# Designing a nanobody against a RelE/ParE family toxin

The surface covered by this nanobody lay on a bacterial RelE/ParE family toxin from a type II toxin-antitoxin system. It comprised a strand near the toxin's N-terminus and the neighbouring helices, where hydrophobic side chains sat among several arginines. All structures and binding outcomes described here were computed predictions, and none was measured in an experiment.

Target sequence: MPYEIVLTVEAIGDLRNLRADLRSKARSAIETYLRYEPMKVSKSRIKRLRGLLHPEYRLRVDELRVFYDIRENTVEVLAIVPKSEAEDWLEQNGEADEGSNSERSSE

Starting nanobody: DVQLVESGGGLVQPGGSLRLSCVASGFFFDLFRMGWVRQAPGKGLEWVSEISSFGNTYYADSVKGRFAISRDNAKNTLYLQMNRLKPEDTAVYYCARGELRRGEIDYAGQGTQVTVSS

A model of the two together, with the target as the first chain:
């Protein structure tokens, strides 16, 4: 059963700000990798972001990073940012579970 | 400016079919949830169907199995195929952008009349 994909207001804005070819690539990758197996961790595509309540996962699309959560049968896409901005985005927007970045870094 | 233009309504006999279309402009159509709501004479708005930006479809119980929503993102067009129409399907049908199952309508068109009568 395919997951429902929901784009937040921020994610919609991120997609609107991309060049058309990057927007098309991002949308295609979200559909290809997140509709059926959004939790299938891999080296090159999907990573579980341990130590965070949100976002739970990251999808890699070339130079882009797609941050998302999974609830029941829904993938909620929170943001789509360049890899050069990904750490800053996580620090500003991520919700840590138990501790600081130092705990996450030691893992 | 956001515009939603419905077409395809008309008069049909019970058991007949109609296909509604909605052409969208003024926004990136493929990024938004779309759907149909309807208003029968003297009644409030009733949610009919919704389709997500990635193609998941949802229907009100009253139309399940009879209606089929679809979208063509390349043409910025939303469709509603209505089969086995009943007199109680008589209404103005509105194309809408929003979280329609939750009652949240961002934009709606001016509507197209569907009349099911012998």

Residues are numbered sequentially along each chain, without an antibody numbering scheme. The target's strand presented E4, I5, V6 and L7, while its helices supplied I12, L15, R16, R23, R27, I30, E31 and R35. Each round made one substitution in the template, meaning the best nanobody design so far.

## The helical arginines and the edge of the strand

Round 1 changed F to E at position 28, where the phenylalanine had rested against target R16 and R23. The substitution was predicted to be harmful, and the template stayed as it was. The variant had no reliable placement on the toxin, so no contacts could explain why an acid fared poorly beside these arginines.

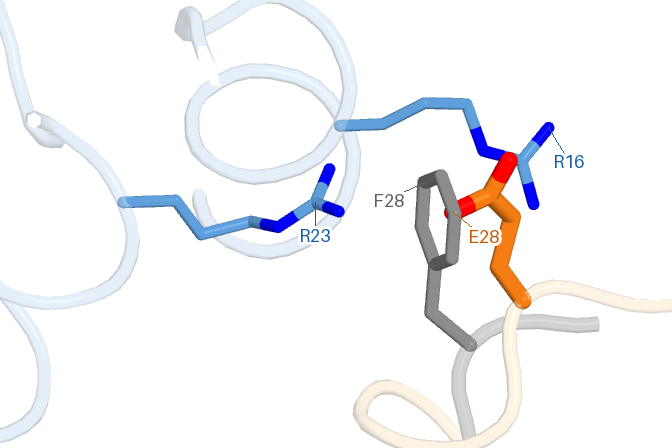
F to E at position 28, with the old side chain in gray, the new one in orange, and target R16 and R23 in blue. Here and below, any dashes link polar atoms that lie close in one sampled model; a bond that most other predictions lack is treated as absent in the text.

In round 2 the substitution was D to Y at position 30. The aspartate had lain against target R27, forming a salt bridge and a backbone hydrogen bond with it. This was predicted to be harmful, and D30 stayed. No trustworthy pose emerged, perhaps because a bulky, neutral ring could not replace the charge pairing.

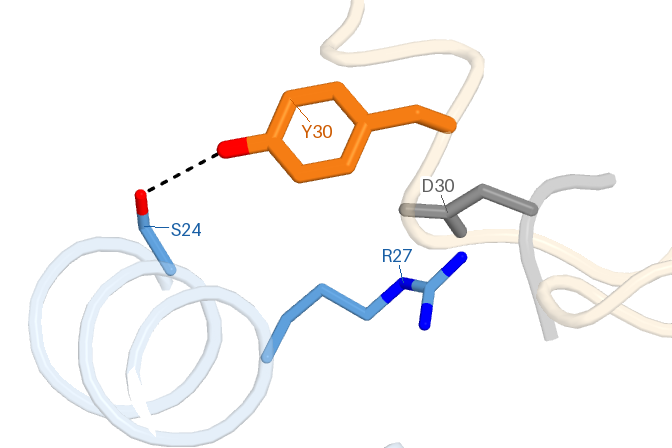
D to Y at position 30, with target S24 and R27.

Round 3 changed N to D at position 56, whose amide had touched target E4 and hydrogen bonded to R35. Predicted to be helpful, D56 entered the template. It still touched E4, but now formed a salt bridge with R35 and a hydrogen bond to the backbone of target I5. A carboxylate of nearly the amide's size probably suited both partners. Elsewhere, binder L31 gained contact with target I12, R16 and R23, while binder R33 lost its salt bridge to E4 and binder F54 lost contact with E31.

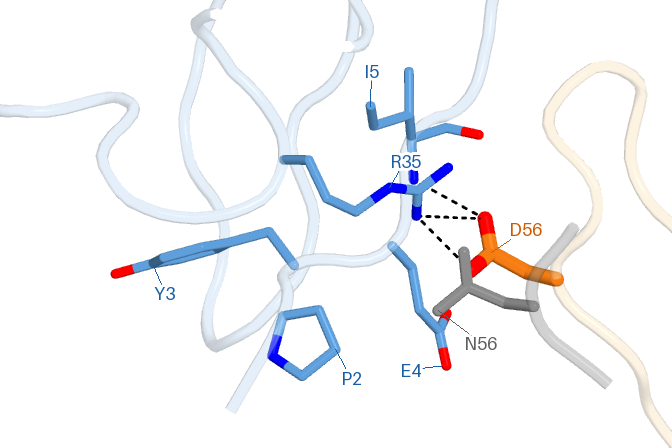
N to D at position 56, with target P2, Y3, E4, I5 and R35.

Round 4 returned to the ring lying against target R16 and R23, with F to D at position 28. The change was predicted to be harmless but no improvement, so F28 remained. Both the new aspartate and binder D30 formed salt bridges with R23, which in this template may have roughly repaid the lost packing.

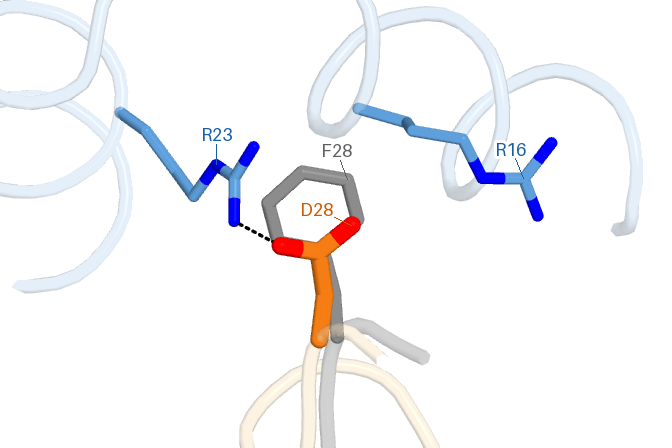
F to D at position 28, with target R16 and R23.

## The hydrophobic patch and its borders

Round 5 made the substitution F to D at position 54. The ring had nestled among target I5, L7, R27 and I30, with a backbone hydrogen bond to R35. The prediction was that this would be very harmful, and it was dropped. The variant could not be placed with confidence. A short, charged side chain was probably a poor exchange for a ring in such nonpolar surroundings.

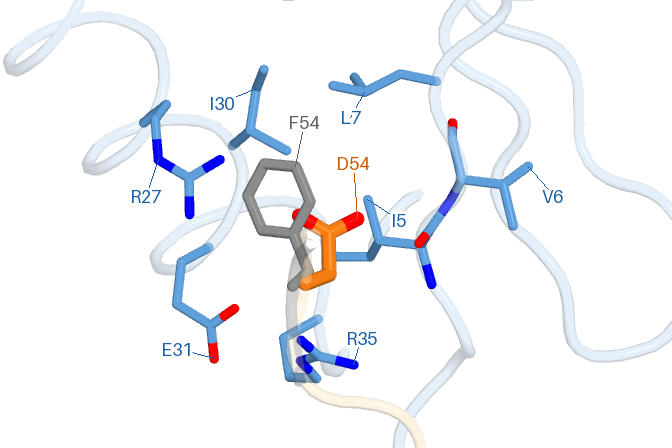
F to D at position 54, overlaid on the template's pose, with target I5, V6, L7, R27, I30, E31 and R35.

Round 6 changed L to F at position 31, where the leucine had contacted target I12, L15, R16 and R23. It was predicted to be strongly harmful, leaving L31 in place. No dependable pose was found. Both residues are hydrophobic, so the likelier difficulty was the size and shape of the rigid ring.

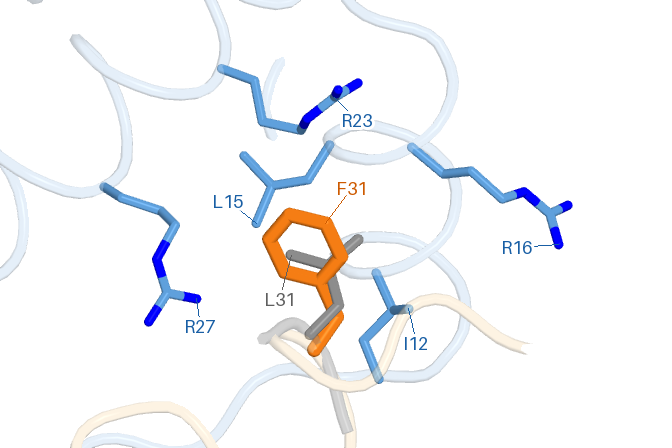
L to F at position 31, with target I12, L15, R16, R23 and R27.

In round 7 came Y to H at position 58. The tyrosine had leaned on target E4 and hydrogen bonded to it. This substitution was predicted to be very helpful, and H58 joined D56 in the template. The histidine kept a hydrogen bond to E4 without the packing, and binder D56 now sat close to the like charge of E4. A smaller ring may have made that bond more comfortably, but the contacts did not explain so large a gain.

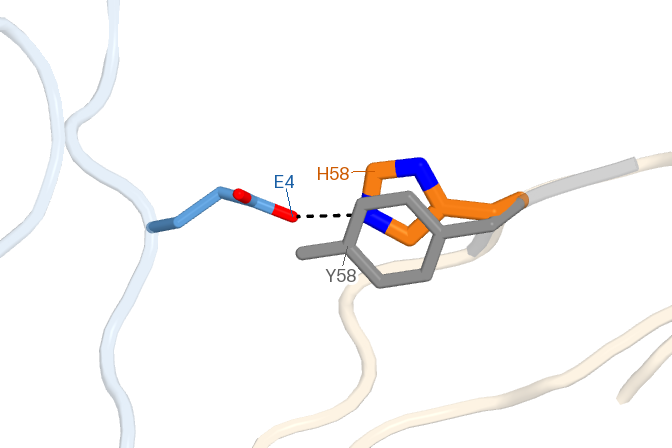
Y to H at position 58, with target E4.

Round 8 changed S to E at position 53, which had made a backbone hydrogen bond to target R27. The change was predicted to be severely harmful and was not kept. The variant lacked a convincing pose. Although glutamate can pair with arginine, there may have been too little room here for a side chain much longer than serine's.

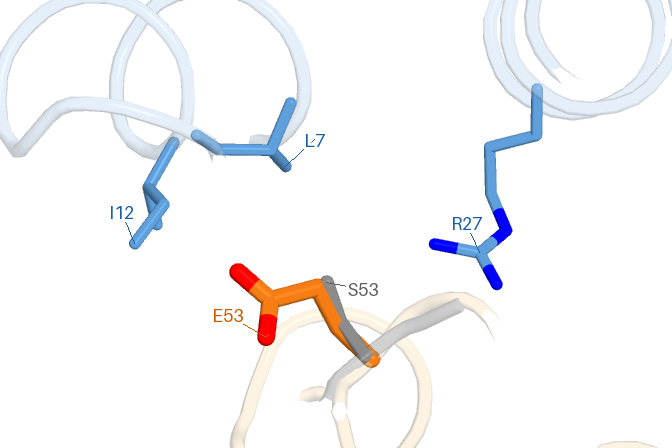
S to E at position 53, with target L7, I12 and R27.

## Along the helical face

Round 9 tried F to Q at position 28, replacing the ring that lay against target R16 and R23 with a neutral amide. Predicted to be very harmful, it left the template unchanged. The glutamine only grazed R23, and binder L31 lost contact with target I12. It seemed to offer neither the ring's broad packing surface nor a charge that might compensate.

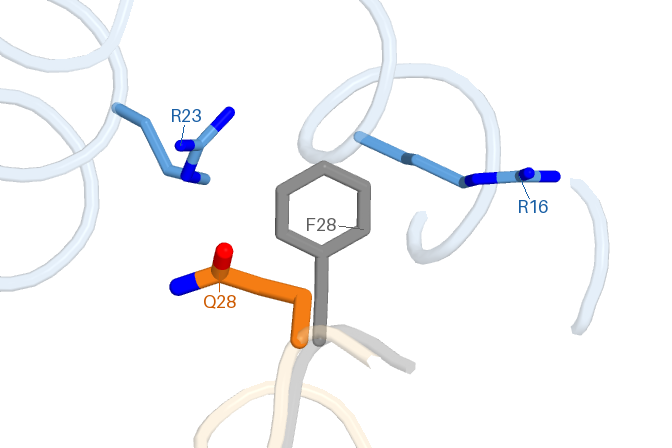
F to Q at position 28, with target R16 and R23.

Round 10 changed F to Y at position 32, whose ring had sat against target I12. This was predicted to be helpful, and Y32 was carried forward with D56 and H58. The tyrosine preserved the I12 contact and added a hydrogen bond to target R16. The gain probably came from the hydroxyl, which could reach a polar partner without sacrificing the ring's packing.

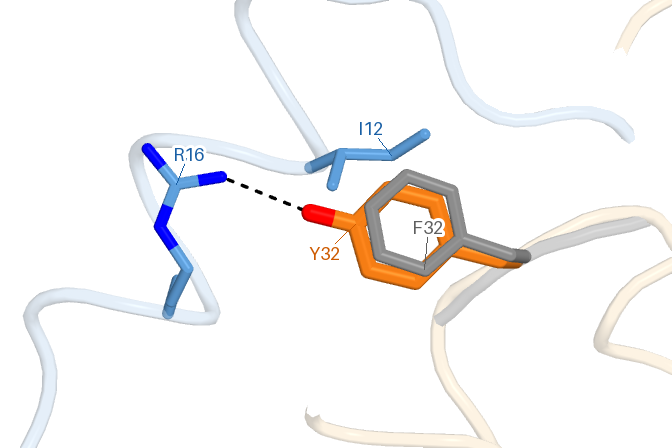
F to Y at position 32, with target I12 and R16.

The substitution in round 11 was S to M at position 53, the site of a backbone hydrogen bond to target R27. It was predicted to be highly harmful, so serine stayed. Methionine kept that bond and added packing against target L7 and R27. However, binder D30 lost its salt bridge to R27, and binder D56 lost its hydrogen bond to the I5 backbone. The extra bulk appeared to disturb more valuable interactions than it created.

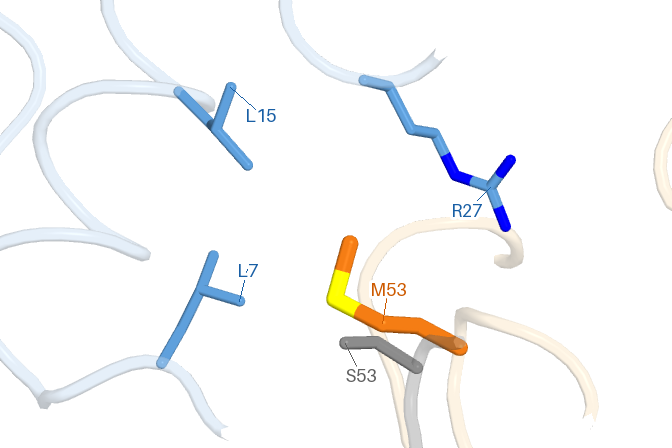
S to M at position 53, with target L7, L15 and R27.

Round 12 reversed a charge with D to K at position 30. The aspartate had engaged target R27 through packing, a salt bridge and a backbone hydrogen bond. The reversal was predicted to be very harmful and was discarded. No reliable complex was modelled. Lysine presumably both removed the attraction to R27 and introduced repulsion, consistent with a larger setback than the neutral tyrosine had caused.

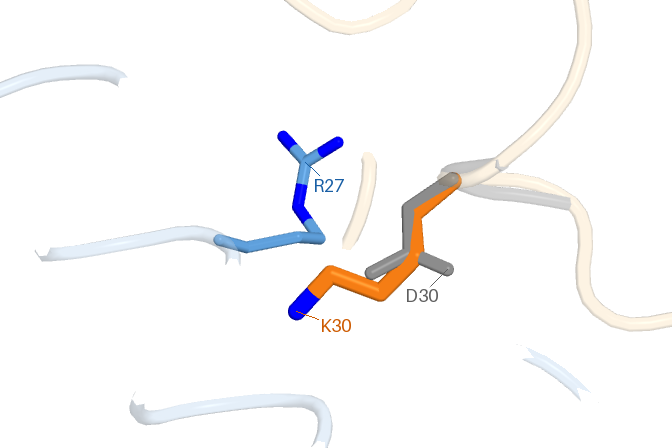
D to K at position 30, overlaid on the template's pose, with target R27.

## Across the strand and helices

Round 13 changed R to L at position 33. In the template, this arginine only brushed target E4 and V6. The leucine was predicted to be harmful, and R33 was retained. The new side chain made no lasting contact with the toxin. With so little contact to lose, the interface gave no clear explanation, although the site may have preferred a polar residue.

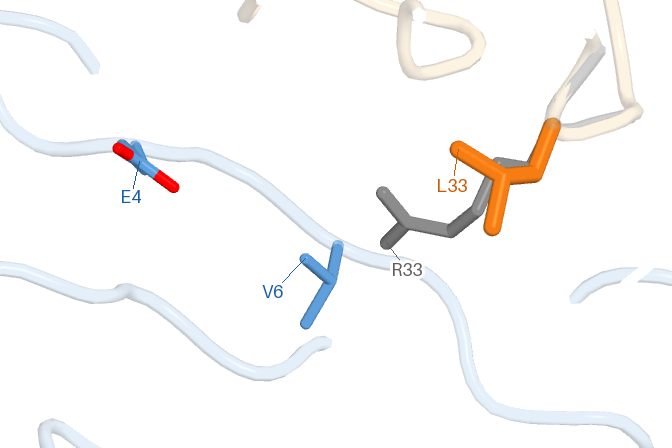
R to L at position 33, with target E4 and V6.

Round 14 repeated F to D at position 54, now alongside binder H58 and Y32. The phenylalanine still contacted target I5, L7, R27 and I30 and made its backbone hydrogen bond to R35. Once again the substitution was predicted to be very harmful, and F54 stayed. The variant had no credible pose, suggesting that gains elsewhere could not replace this hydrophobic contact.

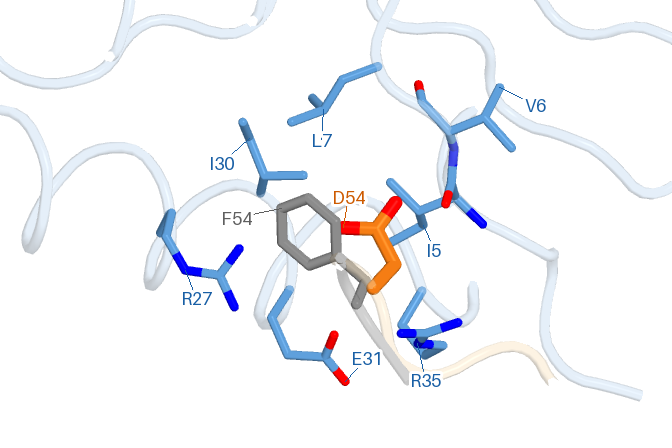
F to D at position 54, overlaid on the template's pose, with target I5, V6, L7, R27, I30, E31 and R35.

Round 15 revisited F to D at position 28, where the ring still lay against target R16 and R23. This time it was predicted to be strongly harmful, and it was not adopted. The aspartate formed salt bridges with both arginines, while binder D30 gained one with R23 but stopped packing against target R27. That shift, with the loss of the ring, may have outweighed the new charge pairs. The same substitution had been harmless in round 4, so its effect evidently depended on the template.

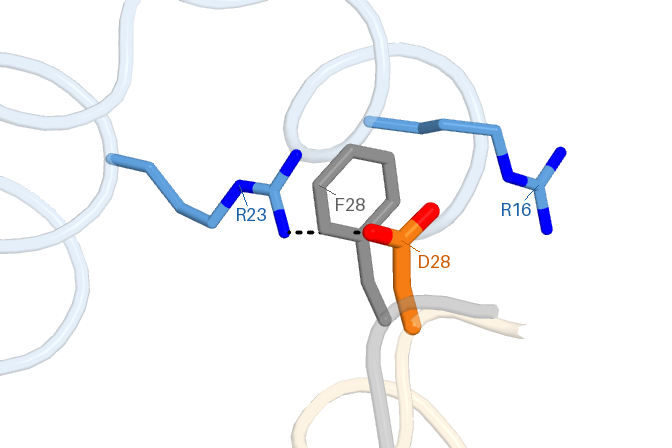
F to D at position 28, with target R16 and R23.

In round 16 the change was F to R at position 54, replacing the residue that sat among target I5, L7, R27 and I30 and made a backbone hydrogen bond to R35. Arginine was predicted to be severely harmful, and the template held. The variant's placement was uncertain. Since both signs of charge had now fared badly, the site probably needed a nonpolar side chain.

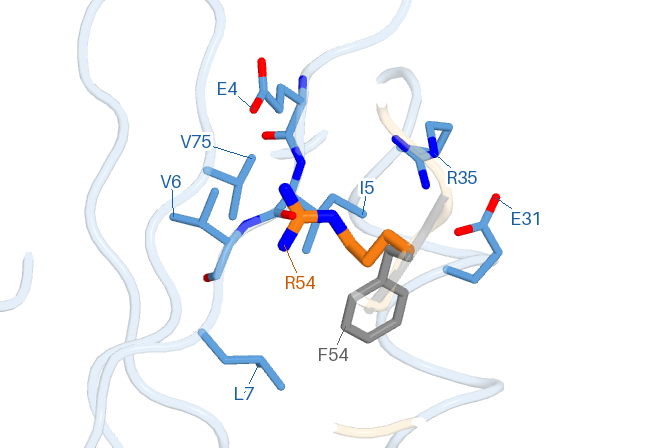
F to R at position 54, overlaid on the template's pose, with target E4, I5, V6, L7, E31, R35 and V75.

Round 17 changed R to Q at position 33, where the arginine made only glancing contact with target E4 and V6. The prediction was of a harmless change with no real gain, so R33 remained. Like leucine before it, glutamine had no steady contact with the toxin. Their different outcomes hinted that polarity mattered more here than positive charge.

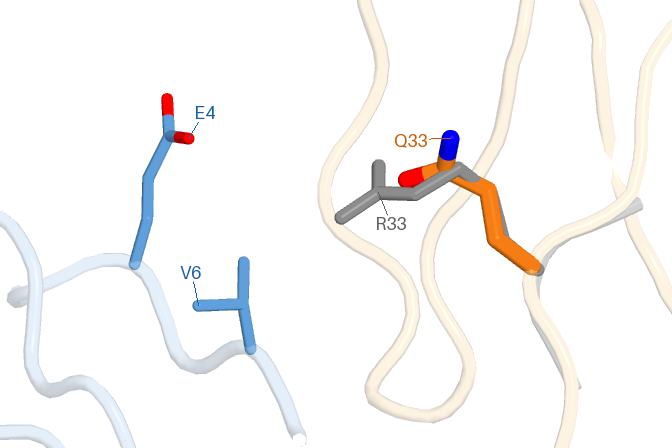
R to Q at position 33, with target E4 and V6.

Round 18 tried S to G at position 53, where the serine's contact had been a backbone hydrogen bond to target R27. Removing the side chain was predicted to be very harmful, and S53 was kept. The hydrogen bond survived, so the contacts did not account for the result. Glycine may have left the loop too flexible, whereas glutamate and methionine may have crowded it.

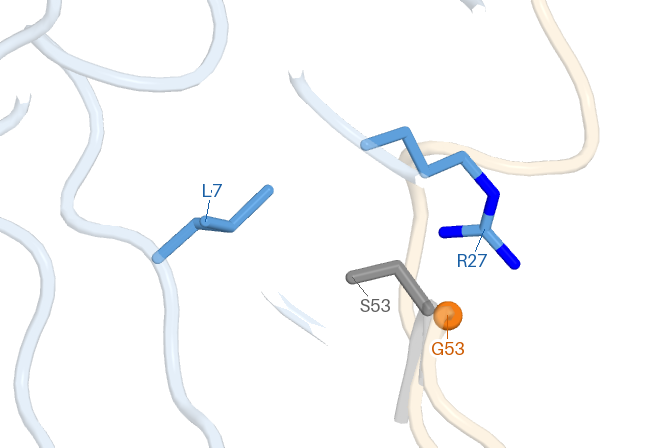
S to G at position 53, with target L7 and R27.

Round 19 changed L to Y at position 31, where leucine touched target I12, L15, R16 and R23. Predicted to be highly harmful, the substitution was set aside. Tyrosine kept I12, L15 and R23, lost R16, and reached target L7 and R27. Binder L100 also gained contact with target T8, and binder R102 formed a salt bridge with target E4. Binder D30, however, lost its packing, salt bridge and backbone hydrogen bond with R27. As with phenylalanine, the ring was probably too bulky, here apparently displacing D30 from its partner.

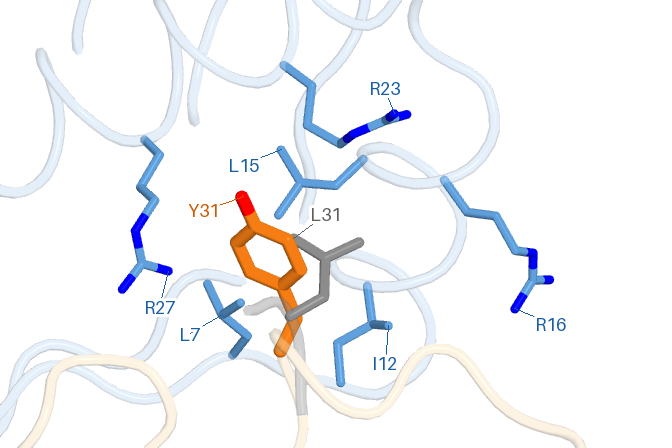
L to Y at position 31, with target L7, I12, L15, R16, R23 and R27.

## The interface as a whole

The best design was the template reached in round 10, carrying N to D at position 56, Y to H at position 58 and F to Y at position 32. Together these were predicted to be very helpful relative to the start, and the interface was modelled with confidence.

Final nanobody: DVQLVESGGGLVQPGGSLRLSCVASGFFFDLYRMGWVRQAPGKGLEWVSEISSFGDTHYADSVKGRFAISRDNAKNTLYLQMNRLKPEDTAVYYCARGELRRGEIDYAGQGTQVTVSS

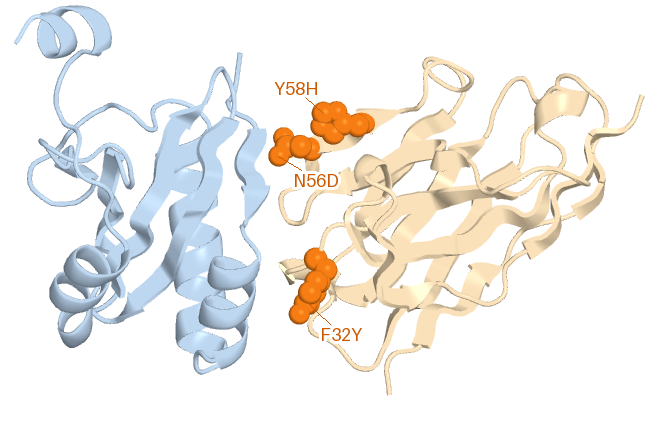
The whole final complex, with the target in pale blue, the binder in pale orange and the side chains that differ from the start as orange spheres.

The predictions favored a closely fitted hydrophobic centre, with binder F54 against target I5, L7, R27 and I30, and binder L31 against target I12, L15, R16 and R23. Around it they favored acids at particular sites: binder D30 paired with target R27, and binder D56 with target R35 and the I5 backbone. Rings suited the helical face, where binder F28 lay against R16 and R23, and binder Y32 combined packing on I12 with a hydrogen bond to R16. Histidine was preferred to tyrosine at position 58, opposite target E4, and serine outperformed every alternative tried at position 53. Position 33 contributed little direct contact and accepted either arginine or glutamine.

The predictions disfavored charge at position 54, aromatic bulk at 31, loss of the acid at 30, long side chains or glycine at 53, and leucine at 33. Despite the target's many arginines, an acid in place of the ring at 28 was harmless at best. What they favored on this surface were modest substitutions that refined polar contacts while preserving the central packing and the pairing with target R27.